# Editing a minibinder against a probable glycine cleavage system H protein

The target was a probable glycine cleavage system H protein: MSRVPDNLYYTKSHEWFLIENGVATVGITDYAQHQLTDIVYVDFPKNGEHKNKGETLLTIESVKSAEDVYSPVTGEIIEINRDLESKPELINEDPYKNWLVKIRLSNDNFDGMSGEEYKKYIGE

The starting design was a helical minibinder of 83 residues: MNVDADLEALLREVLELHRAGRDEAEMLRALYSFLFRLAENGVSEAEMERVVDRFYAFAAEHGIPLDTEPEVRRHVRRLAARQ

Folding the sequences together gives this model.
């Protein structure tokens, strides 16, 4: 079954995020990477781009499909995980270690599920 | 960067992967990595499209079962739009 760490927030579109010192670290869940299968490319945004909550951050391409990743927060992208430019398969290996972007929050307006809520949502 | 010489090296790598029984994902990662490098070096969309043409023609010629060409071409368009 999918891993769901207890210390993260989760979205219905299968992003996880962690907020520390006004910065959100964002990735996709173990459930999402299983559904995608082998990931072959991450189409990263540029640092400095502003994203509203619910807006597309980036697209992940797998052997099976291309899926959008949506921002769980409103803010400015301040870092992308450049390891994934050359080794996108790291997301399949550990999606919680291999975060996608870091976003400096513009406000406190975010809404995420707990790990327990997310487990119930995905039926696990 | 010499696109033709580098493409020849990619095609040889893909054939070696195929002969070793490696999966489609590895071959596609090699192609995606190559296209990314082309885009970084300012290679035009038209030339990247020709690279994809040659890649899939090579796969067909050698019986390599790759059927994700529409996804790869959408990716080329995304790379070109970001230039």
């Amino acid at each position: 079954m999918s891993r769901v760490p207890d210390n993260l927030y989760y979205t219905k579109s299968h992003e996880w995020f962690l907020i520390e010192n006004g910065v959100a670290t964002v990735g996709i869940t173990d459930y999402a990477q299983h559904q995608l299968t082998d990931i072959v490319y991450v189409d990263f945004p540029k640092n400095g781009e502003h994203k509203n909550k619910g807006e597309t951050l980036l697209t992940i391409e797998s052997v099976k499909s291309a899926e959008d990743v949506y921002s769980p927060v409103t803010g400015e992208i301040i870092e992308i995980n450049r390891d994934l430019e050359s080794k996108p398969e790291l997301i399949n290996e550990d999606p919680y270690k291999n975060w996608l972007v870091k976003i400096r929050l513009s406000n406190d307006n975010f809404d995420g599920m707990s790990g327990e809520e997310y487990k119930k949502y995905i039926g696990e | 960067m010499n696109v033709d010489a580098d493409l020849e090296a990619l095609l040889r790598e893909v054939l070696e992967l195929h002969r070793a029984g490696r999966d489609e994902a590895e071959m596609l990662r090699a192609l995606y990595s190559f296209l990314f490098r082309l885009a970084e070096n300012g290679v035009s969309e038209a030339e990247m499209e020709r690279v994809v043409d040659r890649f899939y023609a090579f796969a067909a010629e050698h019986g390599i079962p790759l059927d994700t060409e529409p996804e790869v071409r959408r990716h080329v368009r995304r790379l070109a739009a970001r230039q």

The site lay mainly on the target's strands, where Val40 and Tyr41 sat among the acidic Asp43 and Glu61. Loops carrying Asp38 and Val63 to Ser65 bordered it, as did a helical stretch with Glu85, Pro88 and Glu89. All structures and binding outcomes here are in silico predictions from a model of the interface, not measurements.

Every edit was made in the binder, and each variant was compared with the parent sequence, meaning the best design up to that point.

1. Arg78His/Arg82Tyr replaced two arginines on helix 4. The starting design had no reliable placement on the target, so neither had contacts to assign. The variant ranked worse and was dropped. It could not be placed reliably either, leaving the loss unexplained.

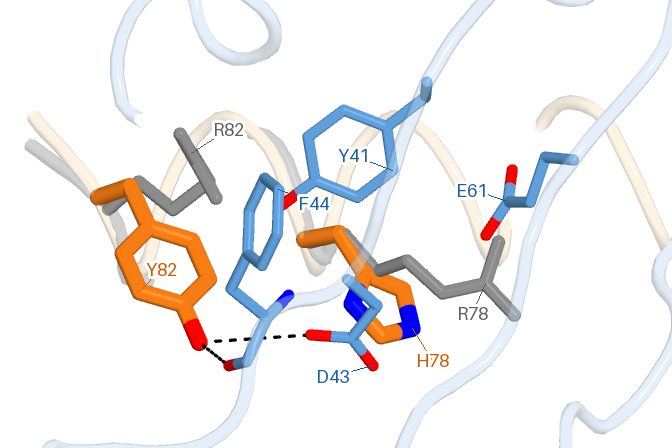
Arg78His/Arg82Tyr near target Tyr41, Asp43, Phe44 and Glu61, with the old binder laid onto the new pose, old side chains gray, new ones orange and target residues blue. These views use one predicted model apiece and draw its polar contacts as dashes; the text counts only contacts that most of the models share.

2. Ala25Glu/Arg82Phe changed one residue on helix 2 and one on helix 4, again with no known contacts. The pair underperformed in silico and was set aside. A more negative binder might suit this acidic site poorly, but there was no trustworthy pose to support that idea.

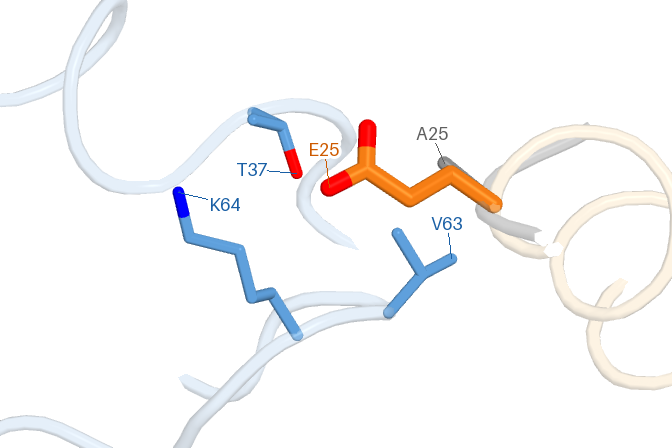
Ala25Glu near target Thr37, Val63 and Lys64, with the old binder laid onto the new pose.

3. Phe36Met exchanged a helix 2 ring, as yet without a defined partner, for a flexible side chain. The ranking hardly moved, the pose remained uncertain, and the parent sequence was retained.

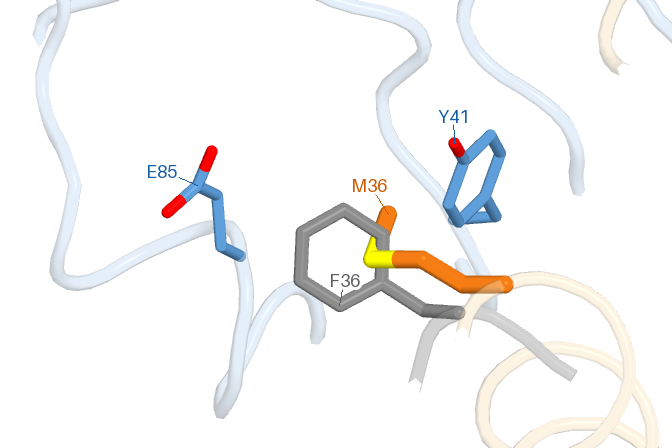
Phe36Met with target Tyr41 and Glu85.

4. Glu71Gln turned an acid on helix 4, also without assignable contacts, into its amide. The predicted gain was large, and this variant became the parent sequence. The binder now had a well-defined pose, in which Gln71 hydrogen bonded to target Glu61 and the backbone of Ser62 and Ser65, and rested against Ser65 and Ala66. The edit probably removed repulsion from Glu61 while supplying a hydrogen bond donor of almost the same shape.

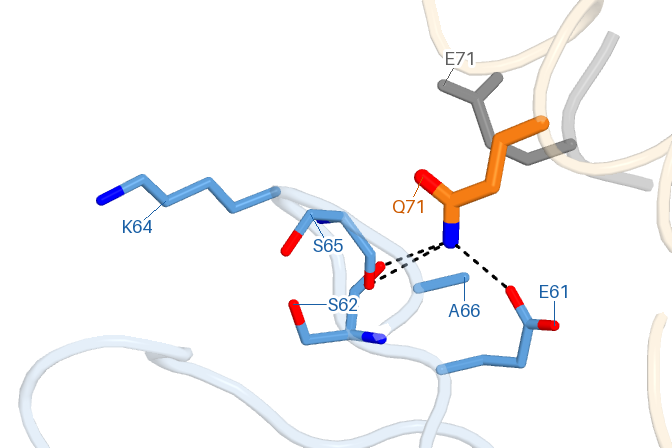
Glu71Gln with target Glu61, Ser62, Lys64, Ser65 and Ala66.

5. Thr68Gln/Leu79Lys altered a loop threonine that grazed target Val63 and a helix 4 leucine with no consistent partner. The variant ranked far lower and was discarded. It lost the defined pose, so neither edit could be singled out as the cause.

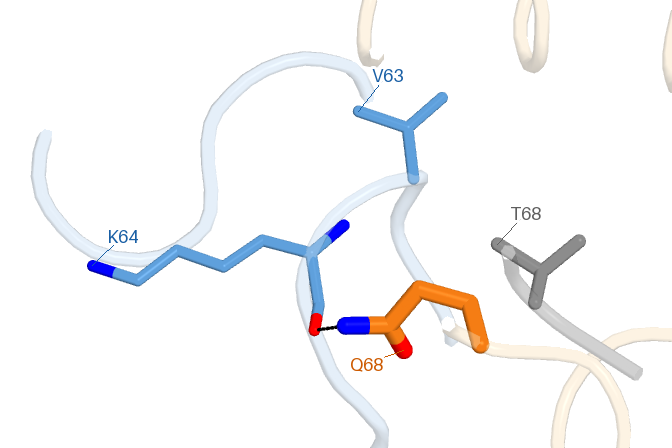
Thr68Gln with target Val63 and Lys64.

6. Phe36Gln/Arg78Glu replaced a ring that lay against target Tyr41 and an arginine that formed a salt bridge with target Glu61. The modelled interface deteriorated sharply, and the parent sequence stood. Gln36 only brushed Tyr41, Glu78 sat near the like charge of target Asp43, and binder Gln71 lost its hold on target Ser65. Charge repulsion was a plausible cause, although the lost ring may also have mattered.

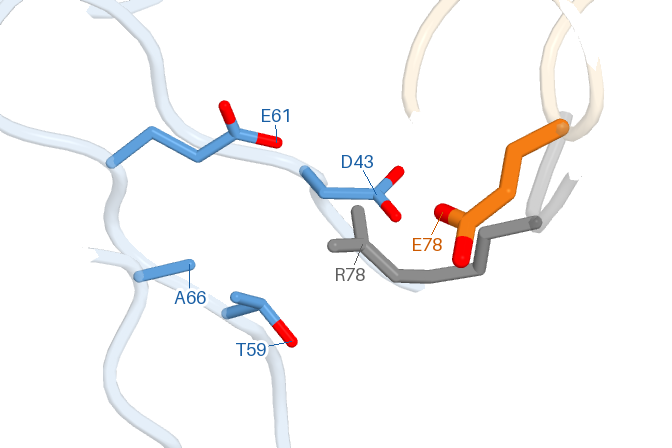
Arg78Glu with target Asp43, Thr59, Glu61 and Ala66.

7. His75Ala/Leu79Lys changed successive turns of helix 4, where the histidine leaned on target Tyr41 and Asp43 and the leucine made no lasting contact. This variant outperformed the parent sequence in silico and took its place. Lys79 formed a salt bridge with target Asp43, while Ala75 just reached target Glu61. Binder Phe36 gained contact with Asp43, and binder Gln71 lost its hydrogen bond to Glu61. The small alanine may have cleared room for the new charge pair, but neither edit was tested alone.

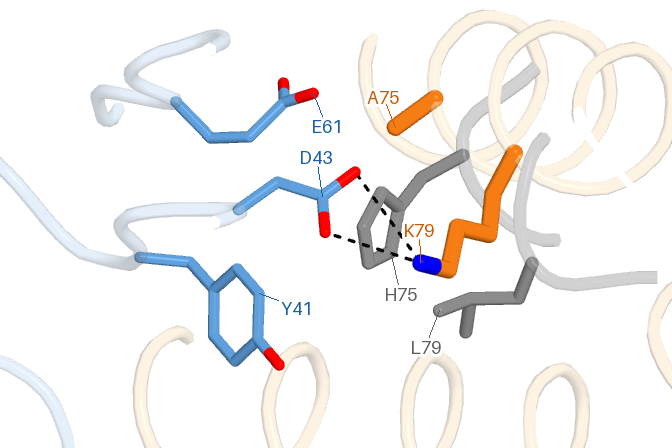
His75Ala/Leu79Lys with target Tyr41, Asp43 and Glu61.

8. Leu28Asn/Ser33Ile/Gln71Ser involved both contacting helices. On helix 2, Leu28 had covered target Val40 and Val63 and Ser33 had skimmed Tyr41, while on helix 4 Gln71 had bonded to the target backbone at Ser62 and Ser65. A large predicted loss followed, and the edits were not kept. No dependable pose remained. Asparagine is a poor partner for valines and serine may have been too short to reach the backbone, but the effects could not be separated.

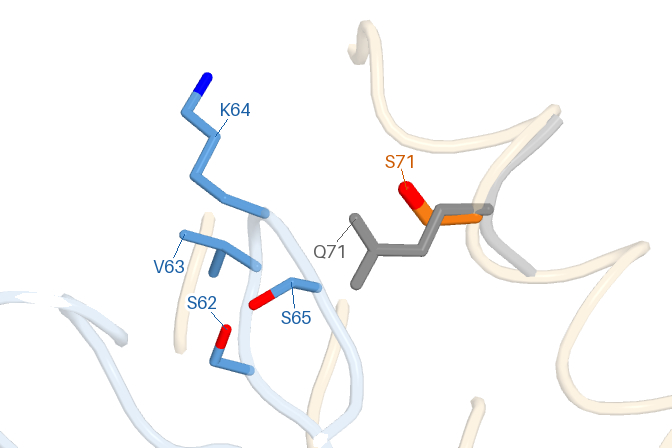
Gln71Ser near target Ser62 to Ser65, with the variant laid onto the earlier design's pose.

9. Leu28Ile/Phe36Met made two hydrophobic swaps on helix 2, at the leucine touching target Val40 and Val63 and the ring touching target Tyr41 and Asp43. It ranked far worse and was dropped. Ile28 kept only Val40, and Met36 only Tyr41. Binder Lys79 lost its salt bridge to target Asp43, and new contacts from binder Thr68, Gln71 and Arg78 evidently did not compensate. Isoleucine, which branches nearer the backbone, perhaps could not span both valines.

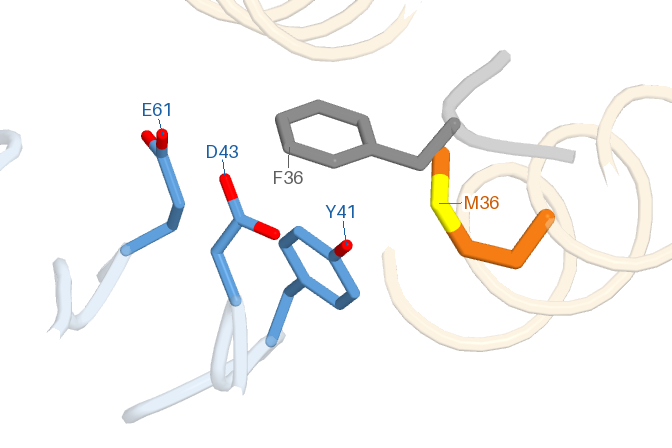
Phe36Met with target Tyr41, Asp43 and Glu61.

10. Ala75Ile enlarged a helix 4 residue that had made only glancing contact with target Glu61. The variant underperformed heavily in silico, so alanine stayed. Ile75 pressed against target Tyr41 and Glu61, and binder Gln71 and Arg78 gained hydrogen bonds to target Glu61 and Thr59 respectively, while binder Phe36 lost contact with Asp43. These contacts did not readily explain so large a loss. A bulky, branched side chain may have crowded the site or shielded Glu61 from water.

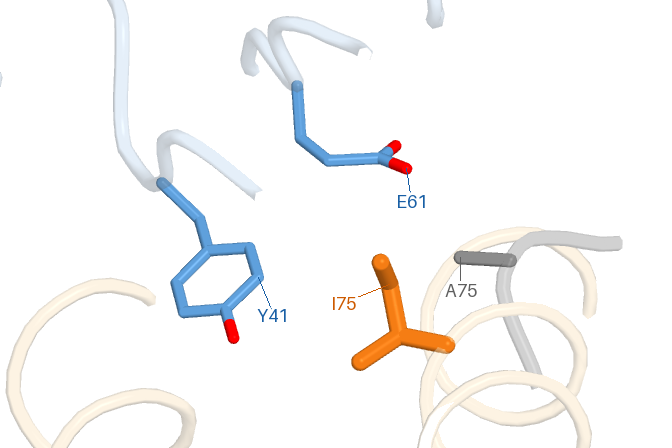
Ala75Ile with target Tyr41 and Glu61.

11. Phe36Met was tried alone again, now with the ring lying against target Tyr41 and Asp43. It ranked about level with the parent sequence and was not adopted. Met36 lightly touched target Tyr41 and Glu85, binder Gln71 regained its bond to Glu61, and binder Arg78 paired with Asp43 and met Thr59. The ring thus seemed dispensable, which pointed to Leu28Ile, alone or in combination, as the problem in variant 9.

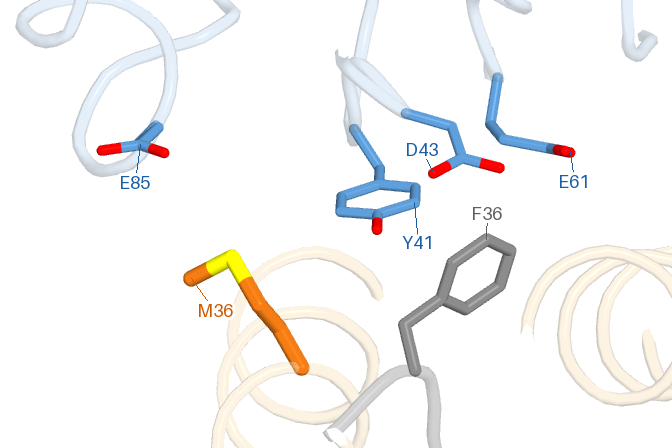
Phe36Met with target Tyr41, Asp43, Glu61 and Glu85.

12. Phe36Met/Pro70Gly/Arg73Lys joined the same ring replacement to edits at two helix 4 positions that had no regular contact with the target. The variant ranked higher and became the parent sequence. Met36 again grazed target Tyr41 and Glu85, and neither Gly70 nor Lys73 found a steady partner. Elsewhere, binder Glu24 settled against target Val63, Gln71 bonded to target Glu61, and Arg78 lay on target Thr59. Since methionine alone had been neutral, the helix 4 edits may have adjusted how the binder sat, though the contacts did not show how.

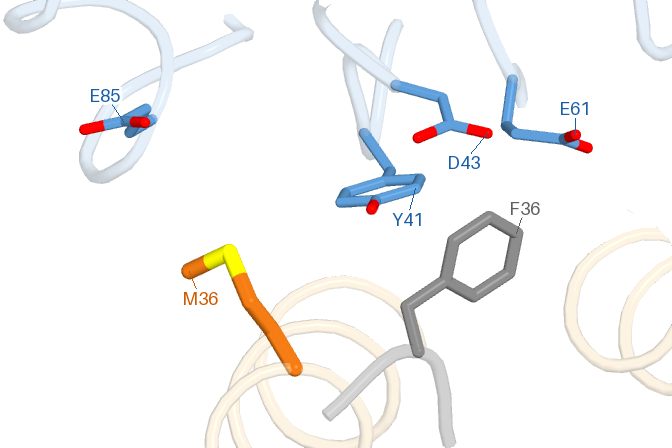
Phe36Met beside target Tyr41, Asp43, Glu61 and Glu85.

13. Ala25Thr/Leu28Val/Gln71Arg changed the alanine against target Asp38, the leucine over target Val40 and Val63, and the glutamine bonded to target Glu61, Ser62 and Ser65. The predicted loss was large, and the parent sequence was kept. The variant could not be placed with confidence. Arginine may have been too long for the glutamine's niche despite its favorable charge, and two β-branched residues may have disturbed helix 2.

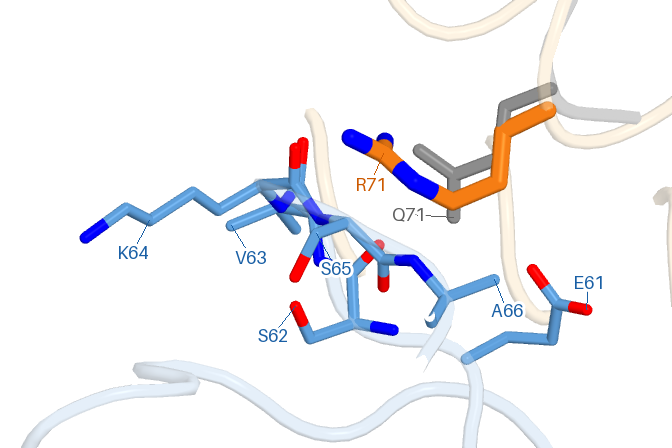
Gln71Arg near target Glu61 to Ala66, with the variant laid onto the earlier design's pose.

14. Tyr32Phe/Gln71Met/Arg78Ile edited three partners of target Glu61. Tyr32, on helix 2, had hydrogen bonded to it while lying on target Val40 and Tyr41. Gln71 had bonded to it and the nearby backbone, and Arg78 had formed a salt bridge with it beside target Thr59. The variant ranked far lower and was rejected. Its pose was uncertain, plausibly because none of the nonpolar replacements could satisfy that carboxylate.

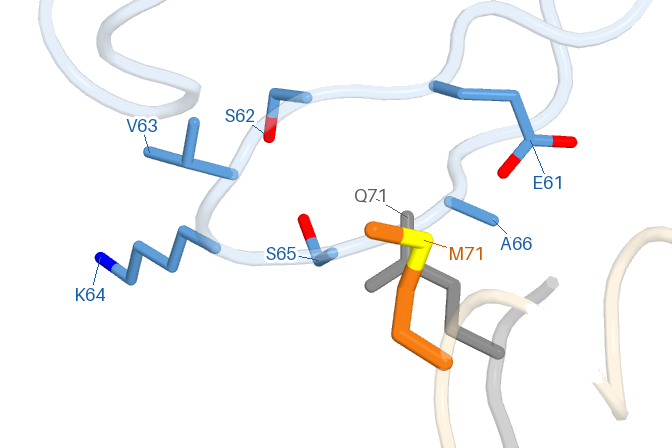
Gln71Met with target Glu61 to Ala66.

15. Ala25Tyr/Arg29His put two rings on helix 2. Ala25 had sat against target Asp38, while Arg29 had bonded to the backbone of target Ile39, stretched across Val40 and Pro88, and paired with Glu89. The modelled interface deteriorated greatly, and neither edit was carried forward. No convincing pose survived. Histidine lacks arginine's reach and dependable charge, and tyrosine may not have fitted the alanine's space, so either could have been responsible.

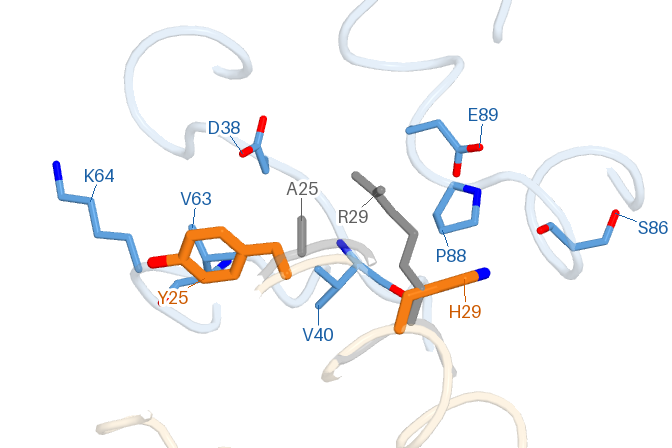
Ala25Tyr/Arg29His near target Asp38, Val40, Val63, Pro88 and Glu89, with the variant laid onto the earlier design's pose.

16. Leu38Ala shortened a helix 2 residue that had no persistent contact with the target. The prediction was essentially unchanged, and the parent sequence stayed. Ala38 likewise had no partner, and closer contact between binder Met36 and target Tyr41 brought no evident benefit.

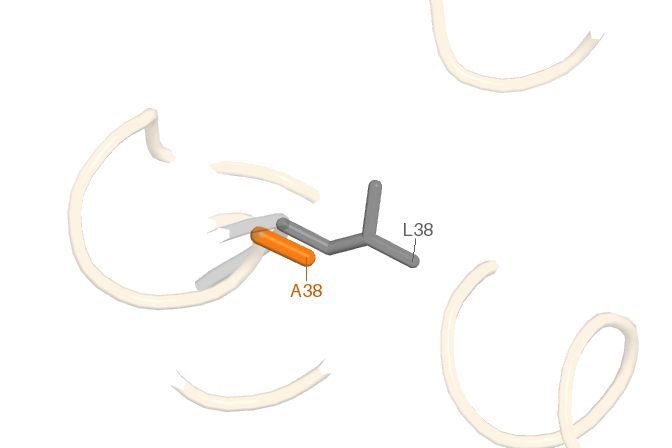
Leu38Ala, with no target residue close enough to be drawn.

The best design overall was variant 12, which ranked far better than the start and had a confidently predicted interface. It carried Phe36Met/Pro70Gly/Glu71Gln/Arg73Lys/His75Ala/Leu79Lys: MNVDADLEALLREVLELHRAGRDEAEMLRALYSFLMRLAENGVSEAEMERVVDRFYAFAAEHGIPLDTEGQVKRAVRRKAARQ

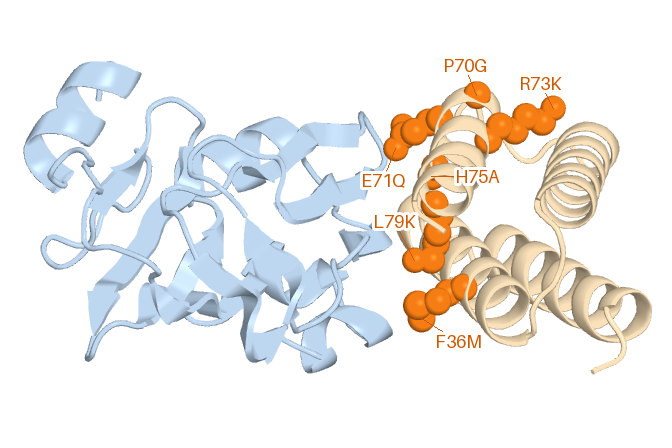
The final complex, with the target pale blue, the binder pale orange and the side chains that differ from the start as orange spheres.

Against this target, the predictions favored a binder that covered a small hydrophobic patch and met the surrounding acids with hydrogen bond donors and positive charges. The clearest preference was for glutamine at binder position 71, addressing target Glu61 and the backbone of Ser62 and Ser65. Further along helix 4, Arg78 paired with target Glu61, and Lys79 and Arg82 with target Asp43, while position 75 did much better with alanine than with isoleucine.

On helix 2, the favored design set a small Ala25 against target Asp38, Leu28 across target Val40 and Val63, and a long, cationic Arg29 toward target Glu89. Its Tyr32 lay on target Val40 and Tyr41 and bonded to Glu61. These four positions were only edited in combination, so their individual importance was less certain. Binder position 36 accepted phenylalanine or methionine.

The predictions argued most directly against an acid at binder position 71 and branched bulk at 75. Combined edits also cautioned against an acid at 78, a polar or β-branched residue at 28, and removing the polar groups that surrounded target Glu61.